# Side-chain replacements in a minibinder against adenylate kinase

The target was an actinomycete adenylate kinase, an enzyme that transfers phosphate between adenine nucleotides. The site lay mainly along a helix near its C-terminus and the strand and loop preceding it.

Target sequence: MRVLLIGAPGAGKGTQAARIARHFGLTHISSGDLLRRHVDEGTTIGRQVAEYIDRGDLVPDAIIMDMLYKPVMAASASGGYILDGFPRTVEQAEAAYAVAGELGVQVQLAVHIEVPADELTRRLKARGRGEDDSESVITHRLKVYEDKTMPLLAYYAEREKLVTVNGGRPVDEVTWSIVVQLQRARRKHLVD

Starting sequence of the 64-residue binder: MDEEELEEVAEFIKHDLGGEFNIELFRRFFEEEGIDIDVDGDPDDVGRELARILREFKEYLRRQ

A model of the two together, with the target as the first chain:
């Protein structure tokens, strides 16, 4: 089972990914967590990423895919993965498919956690204590999601590889909605 | 009535209960509570019902 979680900042992707990984015996792969770990540990990848951050540049997709290669291969060999944080754009999805498809480890199904924008803003404000969580930063992050990531939903929907759940509910209800969708996908042979 | 429904609901929730899951206790709970769920229904409605059933069964287990 190889799954991608898609959702706006504050949608609960990390919480749901951990719960779903436990339920199905998957490895949770977070690109954001891996990036932070590489930077903190001063690995070769961490130093490359830090250089781009220091210049104010976006991290190239090739570096992100290089970082994800070993975790994705290991998880695919040991029960599958739930991927969070990459791909986030159609361009990234196409580039990832070109590599992962050759290896037979590509995303099989995307799960969209849908939450209304006002609920997302409320959740993000309730947790924020610094400038990174100010209202203007939150609004910018949500706009970037709408501009760059919303087209990714159409990409997977057109390929019959998208399911959507209502993320505006209690955590347990959202978890079980995702479980139901993944069990149905397995019965339809859309995932392993 | 509902052996197929019982088995389907049990399949969903047993992983969350691990060693606490007992099919005979779950059958008794399922029948006593008169659980009637369409597991092929709307996934968000089914998800809400499964969350409720698991919570109630955990409470039932504490009373046993």
């Amino acid at each position: 089972m190889r799954v991608l979680l898609i959702g706006a900042p504050g949608a609960g992707k990390g919480t749901q990914a951990a719960r779903i990984a436990r339920h199905f015996g998957l490895t949770h792969i977070s690109s954001g967590d891996l990036l932070r770990r590489h930077v903190d540990e001063g690995t070769t990848i961490g130093r490359q990423v830090a250089e781009y951050i220091d210049r104010g540049d976006l991290v190239p997709d090739a570096i992100i895919m290089d970082m994800l290669y070993k975790p994705v291969m290991a998880a695919s060999a040991s029960g599958g993965y739930i991927l969070d944080g990459f791909p986030r754009t159609v361009e990234q999805a196409e580039a990832a498919y070109a590599v992962a498809g050759e290896l037979g480890v590509q995303v099989q199904l995307a799960v969209h956690i849908e939450v209304p924008a006002d609920e997302l803003t409320r959740r993000l404000k309730a947790r924020g204590r610094g400038e990174d969580d100010s209202e203007s930063v939150i609004t910018h992050r949500l706009k970037v999601y709408e501009d760059k990531t919303m087209p990714l939903l159409a990409y997977y929907a057109e390929r019959e590889k998208l399911v959507t759940v209502n993320g505006g509910r209690p955590v347990d209800e959202v978890t079980w909605s995702i479980v139901v969708q993944l069990q149905r996908a397995r019965r339809k042979h859309l995932v392993d | 009535m509902d052996e197929e429904e019982l088995e389907e609901v049990a399949e969903f929730i047993k992983h969350d209960l691990g060693g606490e899951f007992n099919i005979e206790l779950f059958r008794r709970f399922f029948e006593e509570e008169g659980i009637d769920i369409d597991v092929d229904g709307d996934p968000d409605d089914v998800g809400r019902e499964l969350a409720r059933i698991l919570r109630e069964f955990k409470e039932y287990l504490r009373r046993q």

All structures and binding effects described here came from computer models, not from measurements. Each mutant was made from, and compared with, the working design, meaning the best binder up to that point.

## The helical face around target Trp176

The first mutant combined Phe12→Leu, His15→Tyr and Leu50→Phe, and its predicted affinity was far lower. In the binder's first helix, Phe12 had covered target Trp176, Val179, Val180 and Gln183, whereas leucine reached only Gln183. Tyr15 settled against target His23, and Phe50, in the third helix, added Val180 to its contact with Trp176. These gains may have failed to offset the lost aromatic cover.

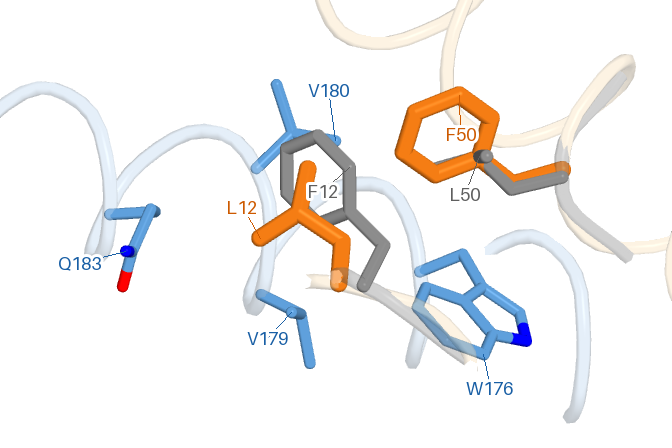
Phe12→Leu and Leu50→Phe near target Trp176, Val179, Val180 and Gln183, with old side chains gray, new ones orange and target residues blue. Here and below, any dashes link polar atoms that lie close in one sampled model; the discussion ignores those that don't recur across predictions.

Predicted affinity also decreased sharply with Val39→Met, Leu50→Tyr and Ala51→Glu, for which no reliable binding arrangement emerged. Originally, the loop backbone at Val39 had hydrogen-bonded to target Arg184, Leu50 had touched Trp176, and Ala51 had rested on Asp172 and Glu173. Glutamate beside those acids could have been repelled, although it was not tested alone.

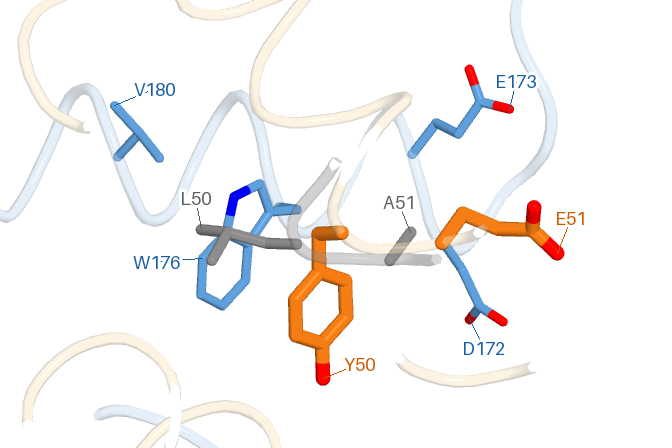
Ala51→Glu and Leu50→Tyr with target Asp172, Glu173, Trp176 and Val180.

## The third binder helix and its preceding loop

Asp44→Asn with Ala51→Met gave a much lower predicted affinity. Asparagine retained the hydrogen bonds to target Ser177 and the Asn166 backbone, but lost aspartate's salt bridge and backbone hydrogen bond to Arg169. Met51 extended to target Trp176, and binder Arg48 paired with Glu173 while approaching the like-charged Arg169. Removing the negative charge was a plausible cause, as was added bulk at position 51.

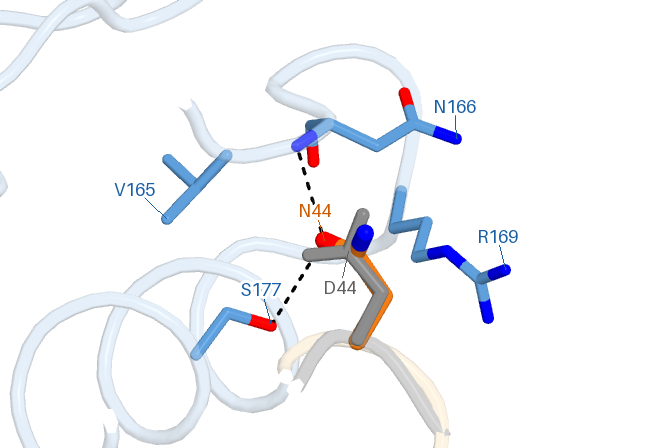
Asp44→Asn with target Val165, Asn166, Arg169 and Ser177.

A large decrease in predicted affinity followed Pro43→Tyr and Val46→Tyr. Proline had lain against target Gln181 and valine against Val180, but the mutant could not be placed with confidence. There may have been too little room for the rings.

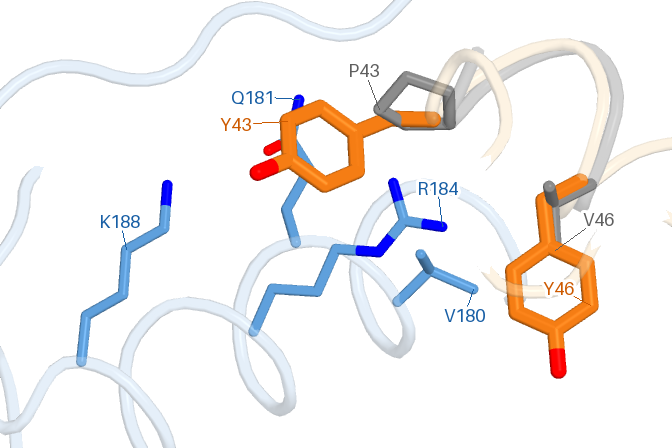
Pro43→Tyr and Val46→Tyr with target Val180, Gln181 and Arg184.

For Asp40→Glu, Pro43→Gly and Leu50→Tyr, predicted affinity was lower. The longer acid in the loop formed a salt bridge with target Arg187, and Tyr50 contacted both Trp176 and Val180. Gly43, however, only grazed the surface where proline had packed on Gln181. Glycine's missing side chain and low helix propensity might have outweighed the new contacts.

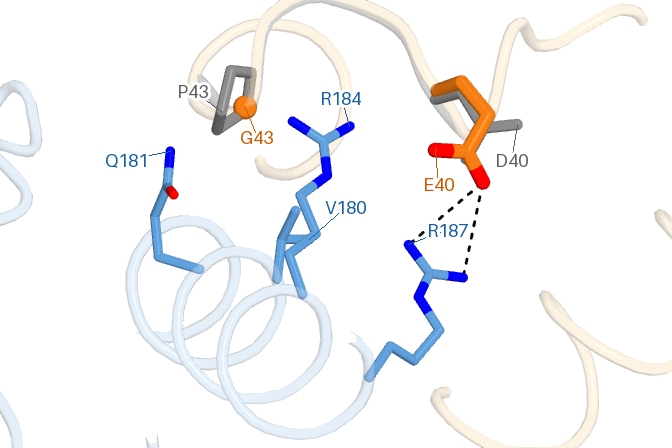
Pro43→Gly and Asp40→Glu with target Val180, Gln181, Arg184 and Arg187.

Pro43→Tyr alone decreased predicted affinity greatly. Proline's contact with target Gln181 again gave way to an uncertain binding arrangement. This replacement was therefore sufficient to unsettle the model, probably because the start of the third helix sat too close to the target for a bulky ring.

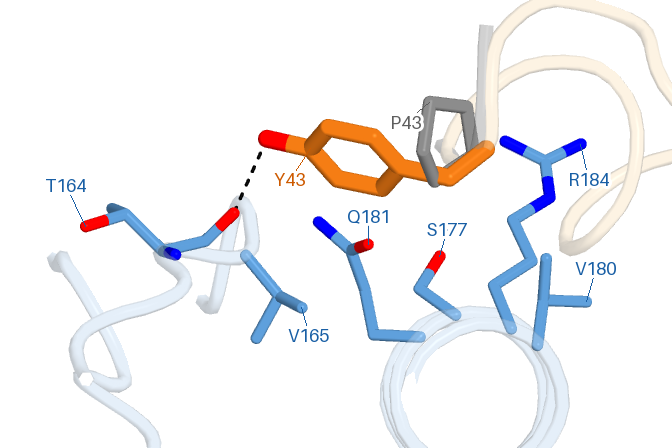
Pro43→Tyr with target Ser177, Val180, Gln181 and Arg184.

The mutant carrying Val39→Ala and Arg48→Glu had far lower predicted affinity. Ala39 preserved the backbone hydrogen bond to target Arg184. Glu48 still touched target Glu173, but now set one negative charge against another, making repulsion the more evident explanation.

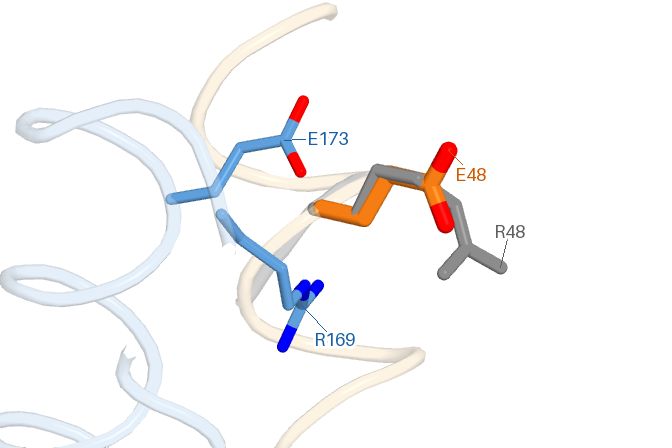
Arg48→Glu with target Arg169 and Glu173.

Gly41→Ala left predicted affinity essentially unchanged and was not retained. The loop's hydrogen bond to target Arg184 persisted, consistent with a backbone interaction that tolerated an added methyl group.

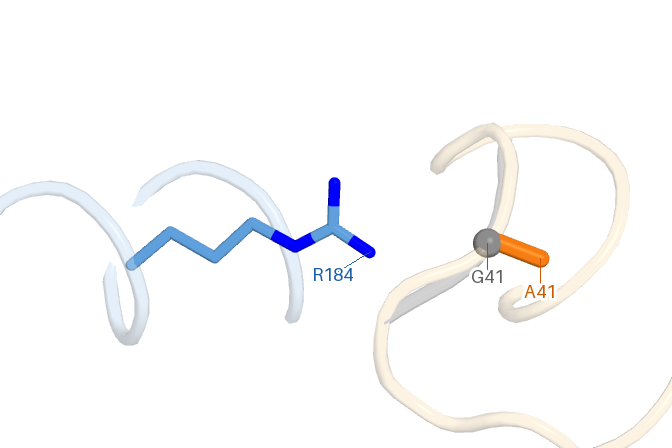
Gly41→Ala beside target Arg184.

## Packing between the binder helices and the target

With Ile13→Val and Arg48→Phe, predicted affinity decreased substantially. Isoleucine had packed against target Trp176, which the shorter valine scarcely reached. Phe48 maintained contact with target Glu173 but offered that acid no charged partner. Either change could have contributed.

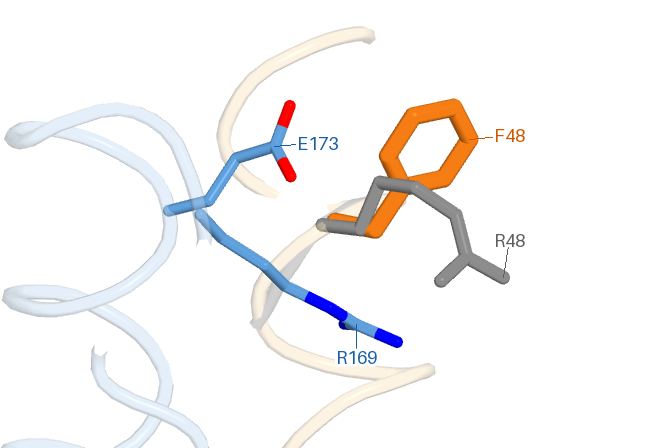
Arg48→Phe with target Arg169 and Glu173.

Val46→Leu increased predicted affinity, and this mutant became the working design. Leucine contacted target Val180, as valine had, but its greater reach and helix propensity may have improved the fit. Nearby, the salt bridge to target Arg169 passed from binder Asp44 to Asp45, while binder Arg48 came close to that same positive charge.

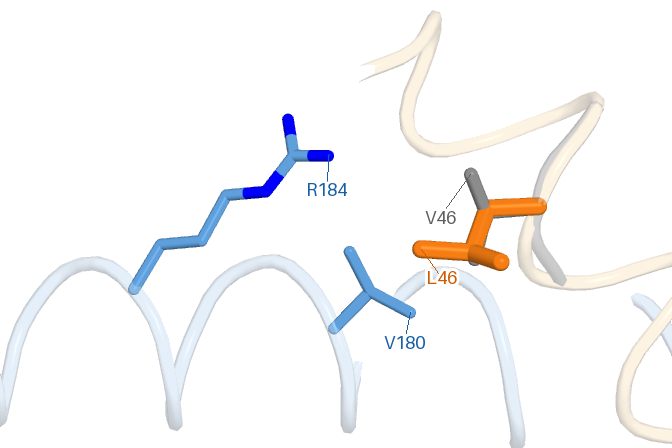
Val46→Leu with target Val180 and Arg184.

Predicted affinity was higher after Phe12→Tyr, Pro43→Ala and Arg48→Ala, and all three were carried forward. Tyr12 preserved the packing on target Val179, Val180 and Gln183, while Ala43 touched Val180 as well as Gln181. Ala48 gave up a salt bridge with Glu173 but stayed against it and removed the like-charge approach to Arg169. Small helix-forming residues appeared to suit this face, though their individual contributions were unresolved.

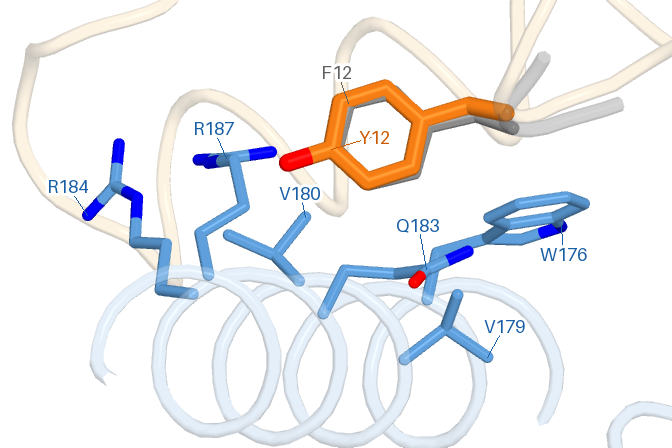
Phe12→Tyr with target Trp176, Val179, Val180, Gln183 and Arg187.

Combining Tyr12→Glu, Asp45→Ser and Leu46→Phe decreased predicted affinity. The binder shifted position, with Phe46 spreading from target Val180 onto Ser177, Gln181 and Arg184. Neither Glu12 nor Ser45 held a persistent contact, so the aromatic packing and the Asp45 salt bridge to target Arg169 were both lost, perhaps at greater cost than the new ring could repay.

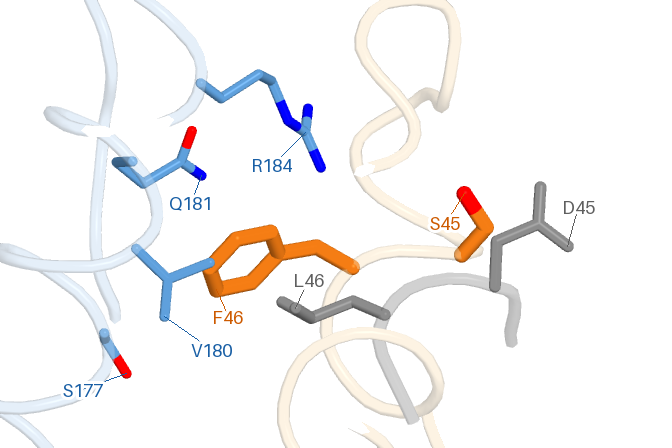
Leu46→Phe and Asp45→Ser with target Ser177, Val180, Gln181 and Arg184, the old binder superimposed on the new pose.

## The first binder helix and the interface margins

Predicted affinity scarcely changed with Glu8→Lys, and glutamate was kept. Lysine abandoned the salt bridge to target Arg187, and binder Tyr12 lost contact with Val179. The charge pair evidently contributed little, possibly because it was exposed to solvent.

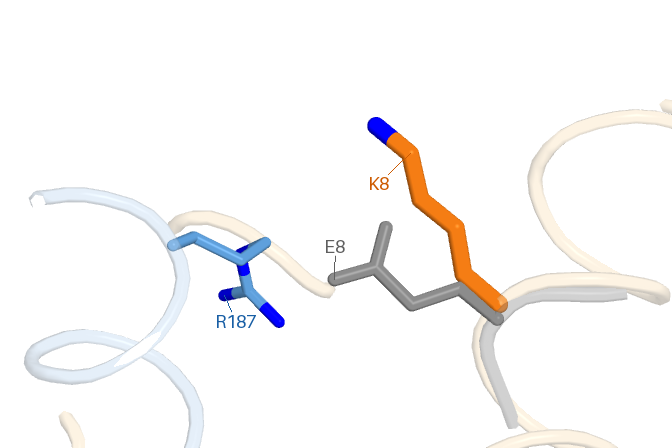
Glu8→Lys beside target Arg187.

Tyr12→Phe, Asp40→Glu and Leu46→Ile together produced a much lower predicted affinity. Positions 12 and 46 kept their packing partners, position 40 still only brushed target Arg184, and binder Ala51 lost contact with Trp176. These modest differences did not explain so large a decrease.

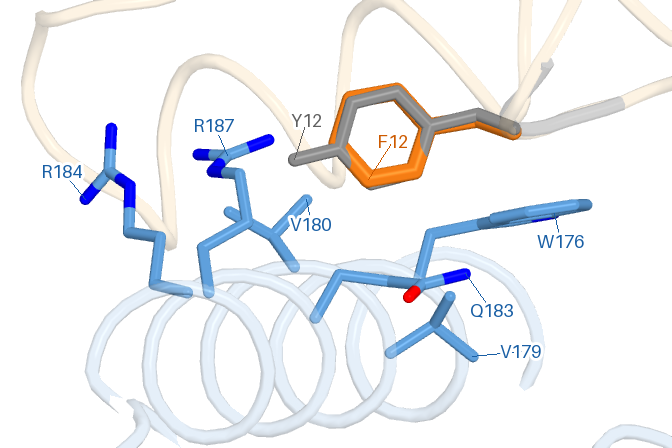
Tyr12→Phe with target Trp176, Val179, Val180, Gln183 and Arg187.

The pair His15→Pro and Asp16→Glu increased predicted affinity and entered the working design. Pro15 packed against target His23, whereas histidine had made no lasting contact. Glu16 preserved aspartate's hydrogen bond to His23 and its packing on Trp176, and binder Tyr12 gained a hydrogen bond to Arg187. Proline often disrupts helices, but here it may have adjusted the local shape favorably, though its effect was not separated from that of Glu16.

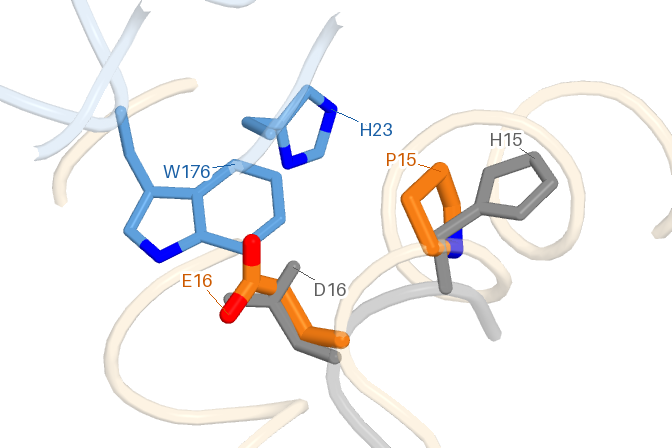
Asp16→Glu and His15→Pro with target His23 and Trp176.

Predicted affinity was lower with Glu16→Leu. Leucine touched target His23 and Trp176 but could not form the hydrogen bond to His23. Binder Pro15 also lost that histidine, although Tyr12 gained contact with Trp176. The result suggested that position 16 needed a polar tip as well as a packing surface.

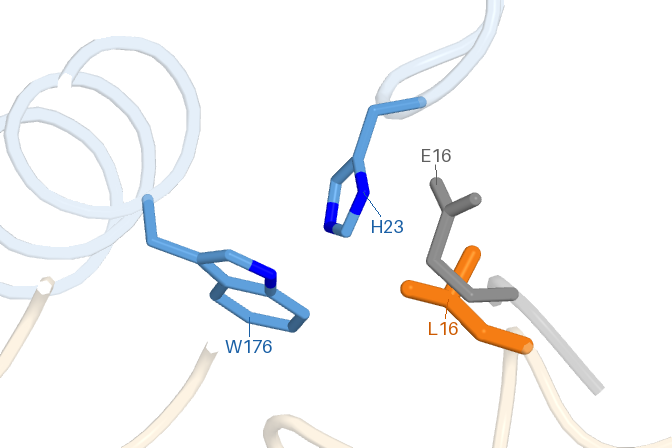
Glu16→Leu with target His23 and Trp176.

Asn22→Asp made no appreciable difference to predicted affinity and was not adopted. Neither residue at this binder loop position engaged the target consistently, so the added charge presumably had little to act on.

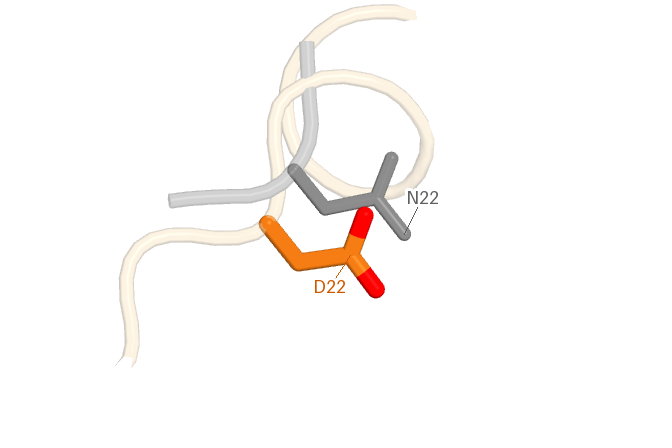
Asn22→Asp, with no target residue near enough to be drawn.

Asp40→Glu with Leu54→Met likewise left predicted affinity about level, and the working design stood. Glu40 remained at the fringe of target Arg184, and methionine took over leucine's hydrophobic contact with Trp176. Binder Tyr12 lost its hydrogen bond to Arg187, suggesting that this bond was not essential.

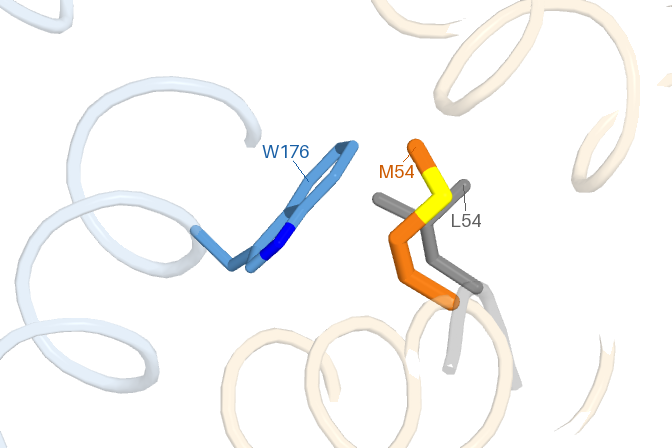
Leu54→Met beside target Trp176.

## The resulting interface

The best design carried Phe12→Tyr, His15→Pro, Asp16→Glu, Pro43→Ala, Val46→Leu and Arg48→Ala. Its predicted affinity was far higher than that of the starting binder, and its interface was modelled with confidence.

Final sequence: MDEEELEEVAEYIKPELGGEFNIELFRRFFEEEGIDIDVDGDADDLGAELARILREFKEYLRRQ

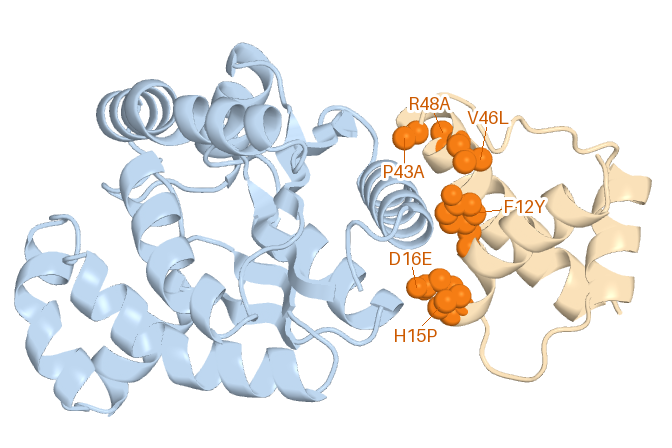
The final complex, with the target pale blue, the binder pale orange and the side chains that differ from the start as orange spheres.

The predictions favored a hydrophobic center, with binder Ile13, Leu50, Ala51 and Leu54 around target Trp176, an aromatic residue at position 12 over Val179 and Val180, and leucine at 46 against Val180. Alanine suited the close approaches at binder positions 43 and 48, although it was introduced only in combination.

Around this center, the models favored acids at binder positions 44 and 45 near target Arg169, and a hydrogen-bonding glutamate at 16, alongside Pro15, facing His23. The binder loop held target Arg184 through its backbone at 39 and 41, while positions 8, 22 and 40 appeared tolerant. The clearest replacements to avoid were a bulky ring at 43 and a purely hydrophobic residue at 16. Combined mutants also argued against losing the ring at 12, shortening Ile13, or placing acids at 48 or 51 beside target Asp172 and Glu173.